# Mutating a helical minibinder against a helicase-associated domain

The starting design is a 91-residue, three-helix minibinder against a helicase-associated domain-containing protein from Alphaproteobacteria. Nothing here was measured: both the structures and the effects of mutations are computed predictions.

Target: MSYHARNQALNGPSNDYHLLPVTDRQMRYARAIAEQTALEIPVEAQRDRKSMSAWISAHKPEDPSPFANYPTGKQVAFAERISRSKRRPIPSECFRDKQLMSRWIDQNK

Starting design: SPIDEAVEEGIEIVREMDDILERMIENFRRAMESAAPESIIESMESAIELMLSSINSLIKFLLRFANEELKIRLEIGYADLMSLKFKYMAR

Co-folded model of the target and the binder:
């Protein structure tokens, strides 16, 4: 079925993961987003995993937390390795500001 | 202080668990895309959800003992965990 019904075998895209039904996990997450944002999930978004994943990504609320400007854990781990290797302490304000942390990394790496 | 050093070691453990979780989520994505058997997919989901819960519990435990500087590092770790959770939940 999927081999010839959708596309030529050499093109092979039509039986992909993205055509599978939306997962329960995706639907739960999308409903939480819709409730928080007072939106309805379009029927076309609910047809397959790719469409739902795209809708989720487009409507995920921006992170309103105070951590939005904080460095990532990978950035912090990298800075800590530099600090240990170069014996230079990281200024505490860098842990609250990803641009300050990035500058400190660039200056000390 | 011995307590601060223990929390710092805990933060390293959280980071190692995050790396493992990220790889588990990528393997799960690949398994779904290759139409792996449903029982395999369900086992991967169970393992990922247990890891998410374990990391969350470890972070909350460490926050009870962390000084102010270490609390910030743990909160950064929590934001990382939520980012990984999003990648998993959106799939």
């Amino acid at each position: 079925m999927s081999y010839h019904a959708r596309n030529q075998a050499l093109n092979g895209p039509s039986n992909d993961y993205h055509l599978l039904p939306v997962t329960d996990r995706q639907m739960r997450y999308a409903r939480a987003i819709a409730e928080q944002t007072a939106l309805e999930i379009p029927v076309e978004a609910q047809r397959d995993r790719k469409s739902m994943s795209a809708w989720i990504s487009a409507h995920k609320p921006e992170d309103p937390s105070p951590f939005a400007n904080y460095p990532t854990g990978k950035q912090v781990a990298f800075a800590e390795r530099i600090s240990r290797s170069k014996r230079r302490p990281i200024p505490s304000e860098c842990f609250r500001d990803k641009q300050l942390m990035s500058r400190w990394i660039d200056q000390n790496k | 202080s011995p307590i601060d050093e223990a929390v710092e070691e805990g933060i390293e453990i959280v980071r190692e668990m995050d790396d493992i979780l990220e790889r588990m989520i990528e393997n799960f994505r690949r398994a779904m895309e290759s139409a792996a058997p449903e029982s395999i997919i369900e086992s991967m989901e169970s393992a990922i959800e247990l890891m998410l819960s374990s990391i969350n519990s470890l972070i909350k435990f460490l926050l009870r003992f962390a000084n102010e500087e270490l609390k910030i590092r743990l909160e950064i770790g929590y934001a990382d965990l939520m980012s990984l959770k999003f990648k998993y939940m959106a799939r």

Binder helix 3 provides most of the interface. Its early turns lie against target Phe67, Tyr70, Val76 and Phe95, while its far end reaches target Arg25 and Tyr29. Helix 1 adds salt bridges to target Lys74 and Glu80, and helix 2 pairs with target Arg25. Each step is compared with the current lead, initially this design.

## Step 1: Arg73Pro, Tyr88His, Arg91Ala

In helix 3, Arg73 pairs with target Glu80 and touches Phe95, while Tyr88 rests on target Arg25. The backbone of terminal Arg91 hydrogen-bonds to target Tyr17 and Arg25.

The predicted effect on binding is neutral, so the lead stays. Pro73 makes no lasting contact and Ala91 only grazes the target, but His88 preserves tyrosine's contacts. Neither binder arginine seems essential.

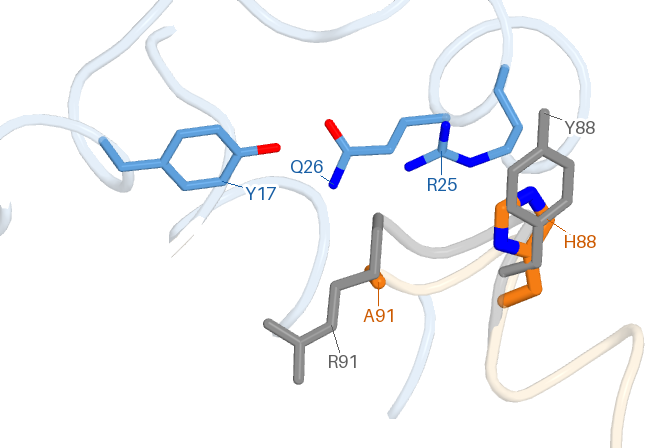
Arg91Ala and Tyr88His near target Tyr17, Arg25 and Gln26, with old side chains gray, new ones orange and target residues blue. These views use one predicted model apiece and draw its polar contacts as dashes; the discussion ignores those that don't recur across predictions.

## Step 2: Glu45Val

Glu45, in helix 2, forms a salt bridge with target Arg25.

In predicted binding, the variant roughly matches the current lead and is not kept. Valine merely brushes Arg25. The bridge may be worth little, as is common where water competes for charged groups.

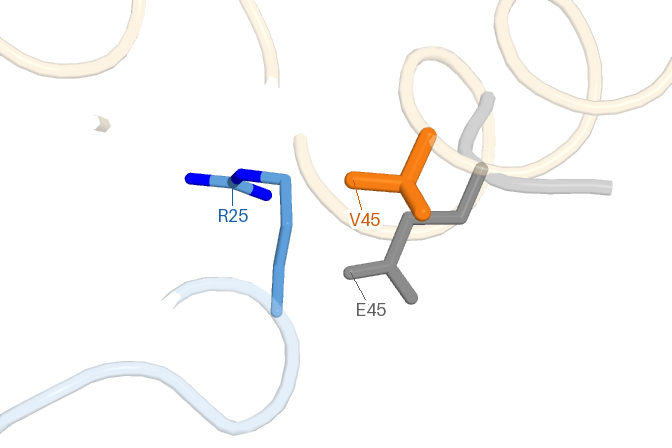
Glu45Val beside target Arg25.

## Step 3: Glu45Arg, Tyr88Phe, Arg91Glu

All three original residues contact target Arg25.

Here the mutations lower predicted binding and are dropped. The binder cannot be placed reliably, so its new contacts are unknown. Repulsion between Arg45 and target Arg25 is plausible, but that mutation is not tested alone.

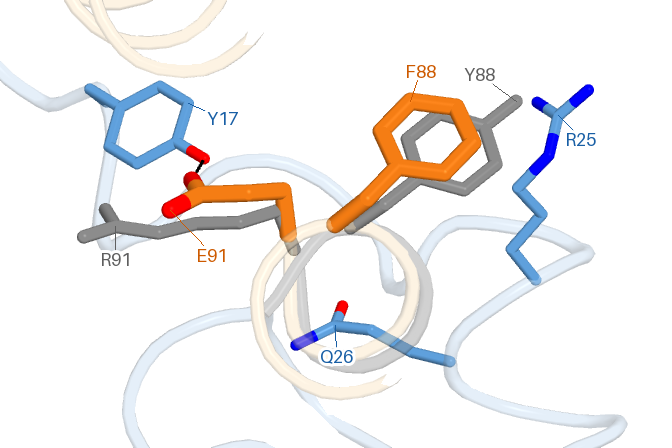
Arg91Glu and Tyr88Phe near target Tyr17, Arg25 and Gln26.

## Step 4: Asp80Asn

Asp80, midway along helix 3, hydrogen-bonds to the backbone of target Gly73.

Per the model, Asp80Asn probably impairs recognition, and it is discarded. No dependable pose emerges. Asparagine is similar in size but uncharged, which suggests that charge matters: Gly73 begins a target helix, where exposed backbone NH groups favor a carboxylate.

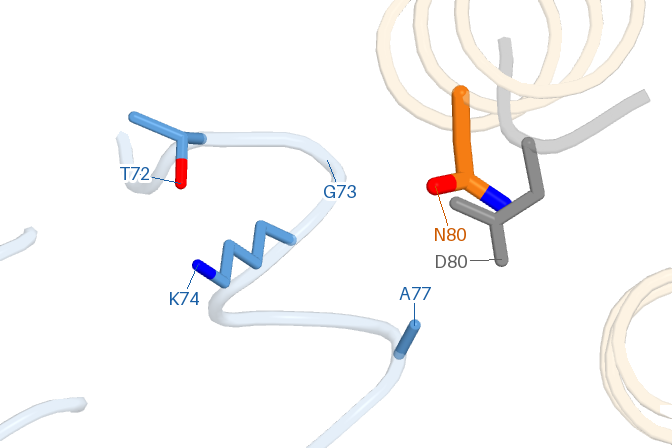
Asp80Asn with target Thr72, Gly73, Lys74 and Ala77.

## Step 5: Arg73Glu, Glu75Leu, Arg91Pro

Arg73 pairs with target Glu80, nearby Glu75 lies against target Phe67, and Arg91 bonds to target Tyr17 and Arg25.

The predicted effect on binding is negative, and the lead stands. The pose is uncertain. Since proline is tolerated at binder position 73, repulsion from target Glu80 is a likelier cause than the missing bridge, though the other mutations may contribute.

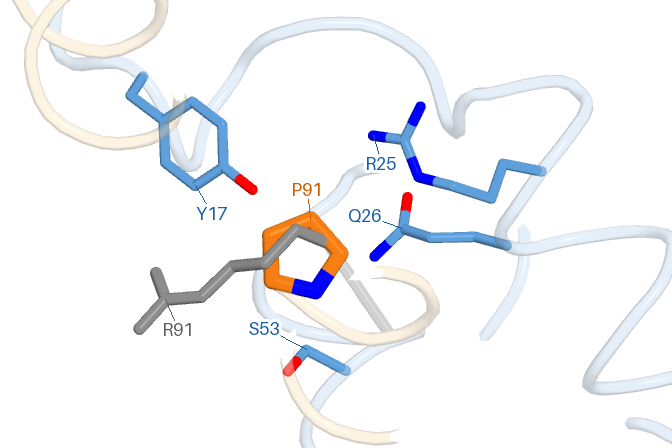
Arg91Pro, laid onto the earlier design's pose, near target Tyr17, Arg25, Gln26 and Ser53.

## Step 6: Arg15Gly, Arg73Gln, Ile76Val

Arg15, in helix 1, and Arg73 both pair with target Glu80. Ile76 nestles among target Tyr70, Pro71, Thr72 and Val76.

This set is predicted to fall far short of the current lead and is dropped. Its placement is unresolved. Leaving Glu80 unpaired, shrinking a well-packed side chain and putting glycine in a helix could each be costly.

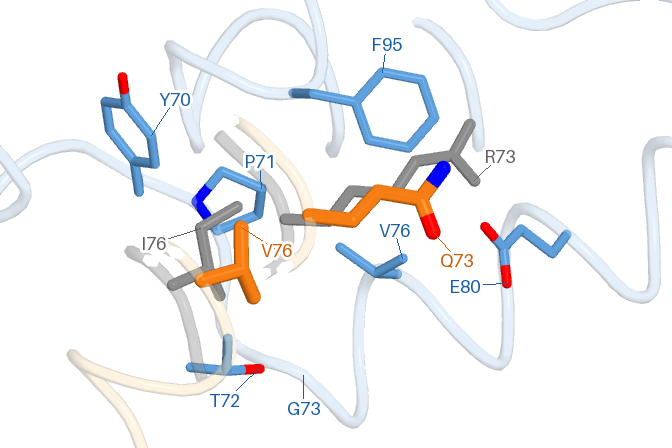
Ile76Val and Arg73Gln with target residues including Tyr70, Val76, Glu80 and Phe95.

## Step 7: Met89Leu

Met89, late in helix 3, touches target Arg25 and Tyr29.

Here leucine keeps predicted binding steady, and the lead is unchanged. It touches the same residues, apparently an adequate hydrophobic substitute, although neighboring binder residues lose some contacts.

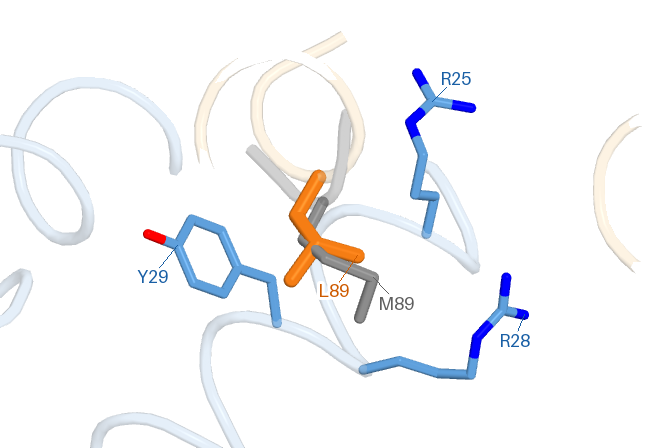
Met89Leu beside target Arg25, Arg28 and Tyr29.

## Step 8: Glu69Trp, Phe86Met, Tyr88Glu

Along helix 3, Glu69 has no stable target contact, Phe86 sits against target Tyr29, Ile56 and Lys60, and Tyr88 meets target Arg25.

Per the model, these mutations probably impair recognition severely, and none is kept. There is no trustworthy pose to inspect. Removing both aromatic rings may cost packing, but the added tryptophan cannot be ruled out.

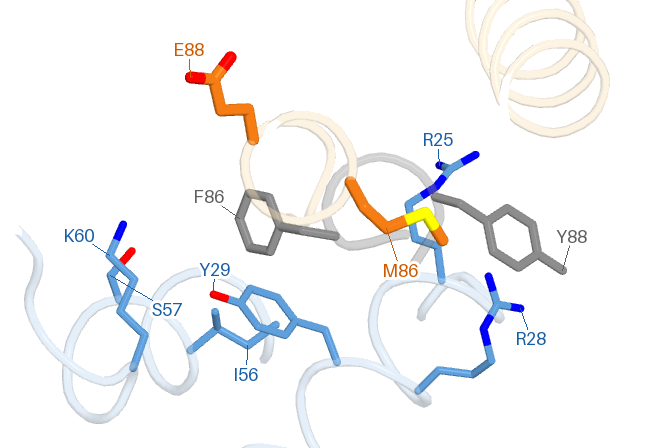
Phe86Met and Tyr88Glu with target residues including Arg25, Tyr29, Ile56 and Lys60.

## Step 9: Ala35Gly, Glu75Ile, Arg91Met

Loop residue Ala35 has no regular target partner. Glu75 touches target Phe67, and the Arg91 backbone bonds to target Tyr17 and Arg25.

The predicted effect on binding is strongly positive, and this variant becomes the current lead. Ile75 contacts target Phe67 and Tyr70, the Met91 backbone bonds to target Thr23 and Arg25, and Gly35 stays unengaged. Replacing a charge with hydrocarbon beside aromatic rings is an attractive explanation, but the gain belongs to the whole set.

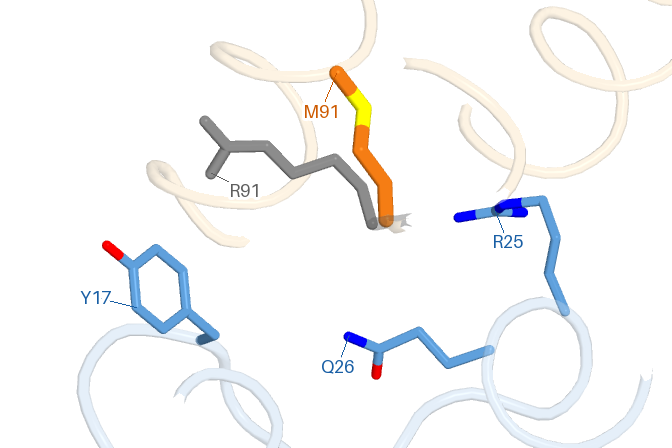
Arg91Met near target Tyr17, Arg25 and Gln26.

## Step 10: Ser34Ala

Ser34 ends helix 1 and makes no persistent target contact.

The variant about equals the current lead in predicted binding and is set aside. Alanine finds no partner either, which probably explains the indifference.

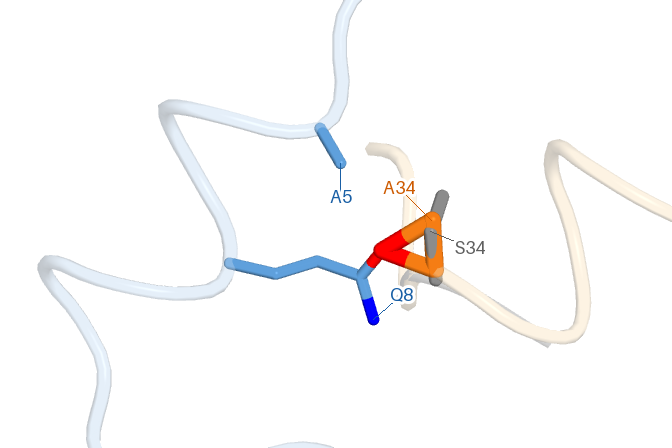
Ser34Ala with target Ala5 and Gln8, the old binder laid onto the new pose.

## Step 11: Leu50Ser, Ile72Pro, Met89Gln

Leu50, in helix 2, has no stable target contact. Ile72 touches target Tyr70, Phe95 and Arg96, and Met89 touches target Tyr29.

Here predicted binding holds steady, so the lead remains. Pro72 and Gln89 keep those partners. Arg73 loses its salt bridge, perhaps offset as Ile76 reaches target Phe95 and binder Glu68 gains a backbone hydrogen bond to target Arg96.

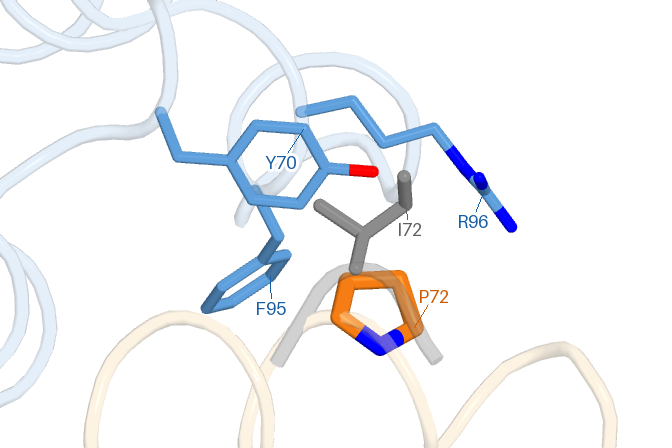
Ile72Pro among target Tyr70, Phe95 and Arg96.

## Step 12: Arg73Tyr, Ile75Val, Tyr88Gly

Arg73 contacts target Glu80 and Phe95, Ile75 covers target Phe67 and Tyr70, and Tyr88 rests on target Arg25.

Per the model, recognition probably suffers greatly, and the set is dropped. The binder sits differently: Tyr73 meets target Val76, while Val75 and Gly88 lack lasting contacts. The smaller side chains may remove support at both ends of the interface.

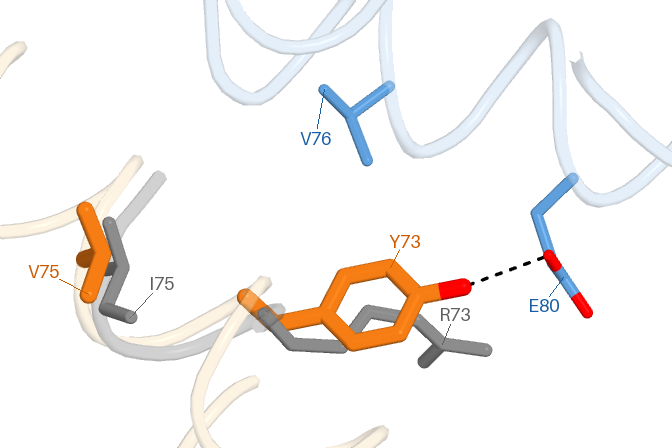
Arg73Tyr and Ile75Val with target Val76 and Glu80, the old binder laid onto the new pose.

## Step 13: Ala79Asn

Ala79, a helical turn beyond Ile75, makes no consistent target contact.

The effect on predicted binding is large and positive, so Asn79 joins the current lead. It hydrogen-bonds to the backbone of target Phe67, which alanine's methyl group cannot do, and this likely explains the gain. Elsewhere, Tyr88 gains a hydrogen bond to target Arg25 while Met91 loses its backbone bond there.

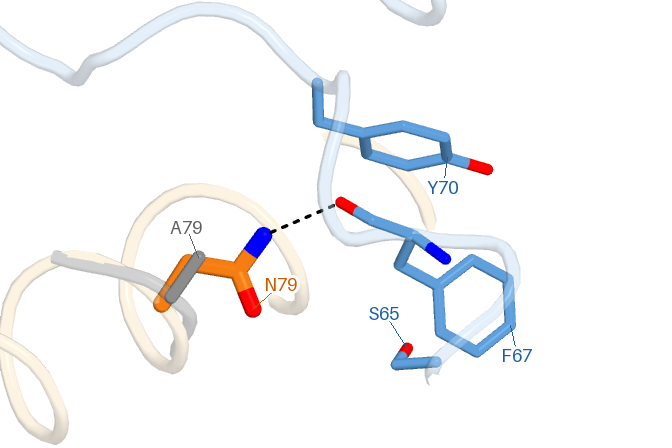
Ala79Asn beside target Ser65, Phe67 and Tyr70.

## Step 14: Glu33Gln, Asp80Gly, Ala90Ile

Glu33, in helix 1, touches target Tyr17. Asp80 bonds to target Gly73, and the Ala90 backbone to target Gln26.

The set underperforms the current lead in the prediction and is discarded. Ile90 adds contacts with target Tyr29, Ser53 and Ile56, but Gln33 only skims the target and Gly80 loses the hydrogen bond. Given step 4, removing Asp80 is the likeliest cause.

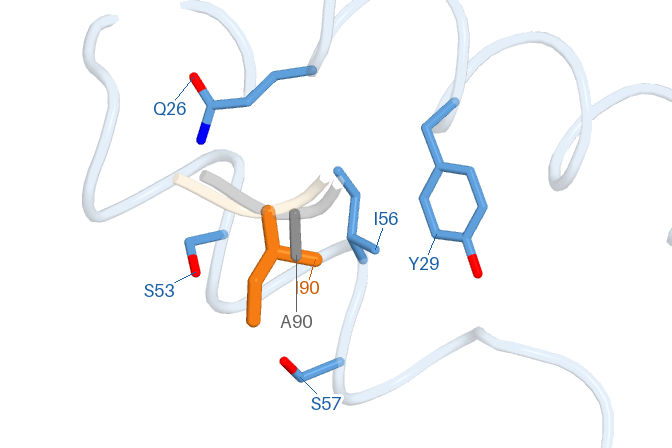
Ala90Ile among target Gln26, Tyr29, Ser53, Ile56 and Ser57.

## Step 15: Ile72Pro

Ile72 lies against target Tyr70, Phe95 and Arg96.

Here proline leaves predicted binding about level and is not adopted. It keeps Phe95 and Arg96 but loses Tyr70. Its place early in helix 3 may limit the usual cost of a helical proline.

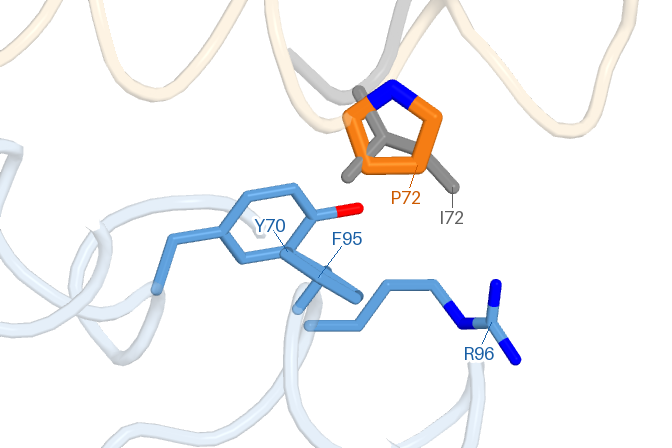
Ile72Pro with target Tyr70, Phe95 and Arg96.

## Step 16: Arg73Tyr

Arg73 pairs with target Glu80 and leans on target Phe95.

Per the model, tyrosine probably leaves recognition intact, and the lead stays. It hydrogen-bonds to Glu80 and touches target Val76 and Phe95, apparently covering both of arginine's roles. This points to Ile75Val or Tyr88Gly in step 12, although that background lacked Asn79.

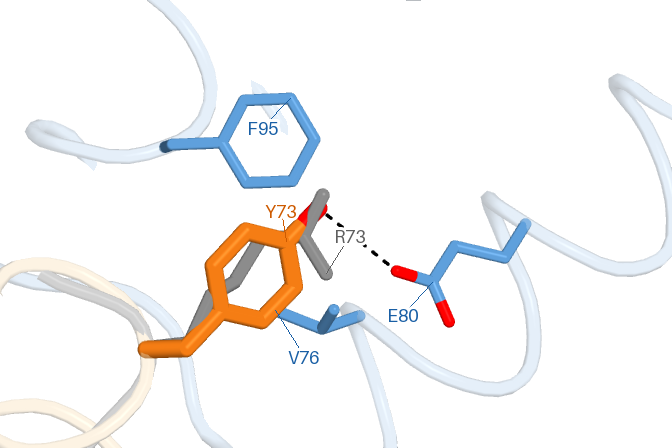
Arg73Tyr beside target Val76, Glu80 and Phe95.

## Step 17: Met89Leu

In the current lead, Met89 rests on target Tyr29.

The predicted effect on binding is neutral, and methionine stays. Leucine touches target Arg25 as well as Tyr29, again suggesting a permissive position.

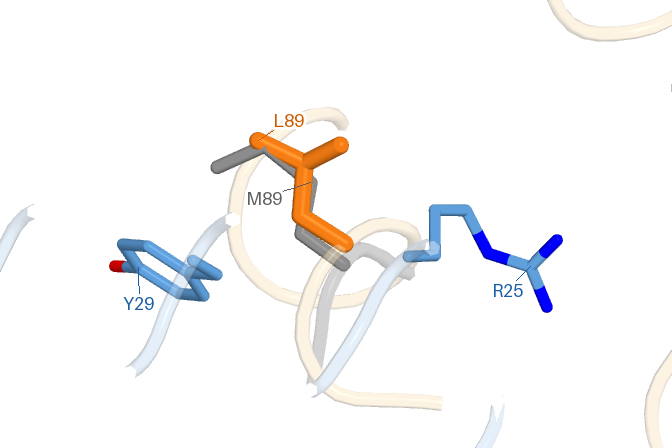
Met89Leu beside target Arg25 and Tyr29.

## The final design: Ala35Gly, Glu75Ile, Ala79Asn, Arg91Met

The best design is the lead from step 13. Its interface is confidently modelled, and its predicted binding is far better than that of the start.

Final design: SPIDEAVEEGIEIVREMDDILERMIENFRRAMESGAPESIIESMESAIELMLSSINSLIKFLLRFANEELKIRLIIGYNDLMSLKFKYMAM

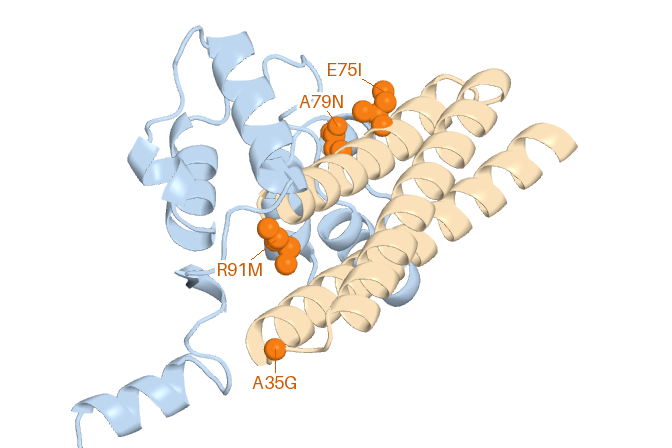
The final complex, with the target pale blue, the binder pale orange and side chains that differ from the start as orange spheres.

## What this target wants

The predictions favor a binder whose helix 3 combines hydrophobic packing with hydrogen bonds to the target backbone. Single mutations give the clearest evidence: asparagine at binder position 79 to reach target Phe67, and aspartate at 80 to meet target Gly73.

Combined mutations suggest, less directly, isoleucine at 75 and 76 against the target surface around Phe67 and Tyr70, and aromatic rings at 86 and 88 against target Tyr29 and Arg25. Binder positions 72, 73 and 89 accept varied side chains, and the salt bridges from 45 and 73 each appear dispensable.

The predictions argue against removing the charge of Asp80. More tentatively, they disfavor shrinking the packing residues, leaving target Glu80 without any partner, and placing like charges opposite target Arg25 or Glu80.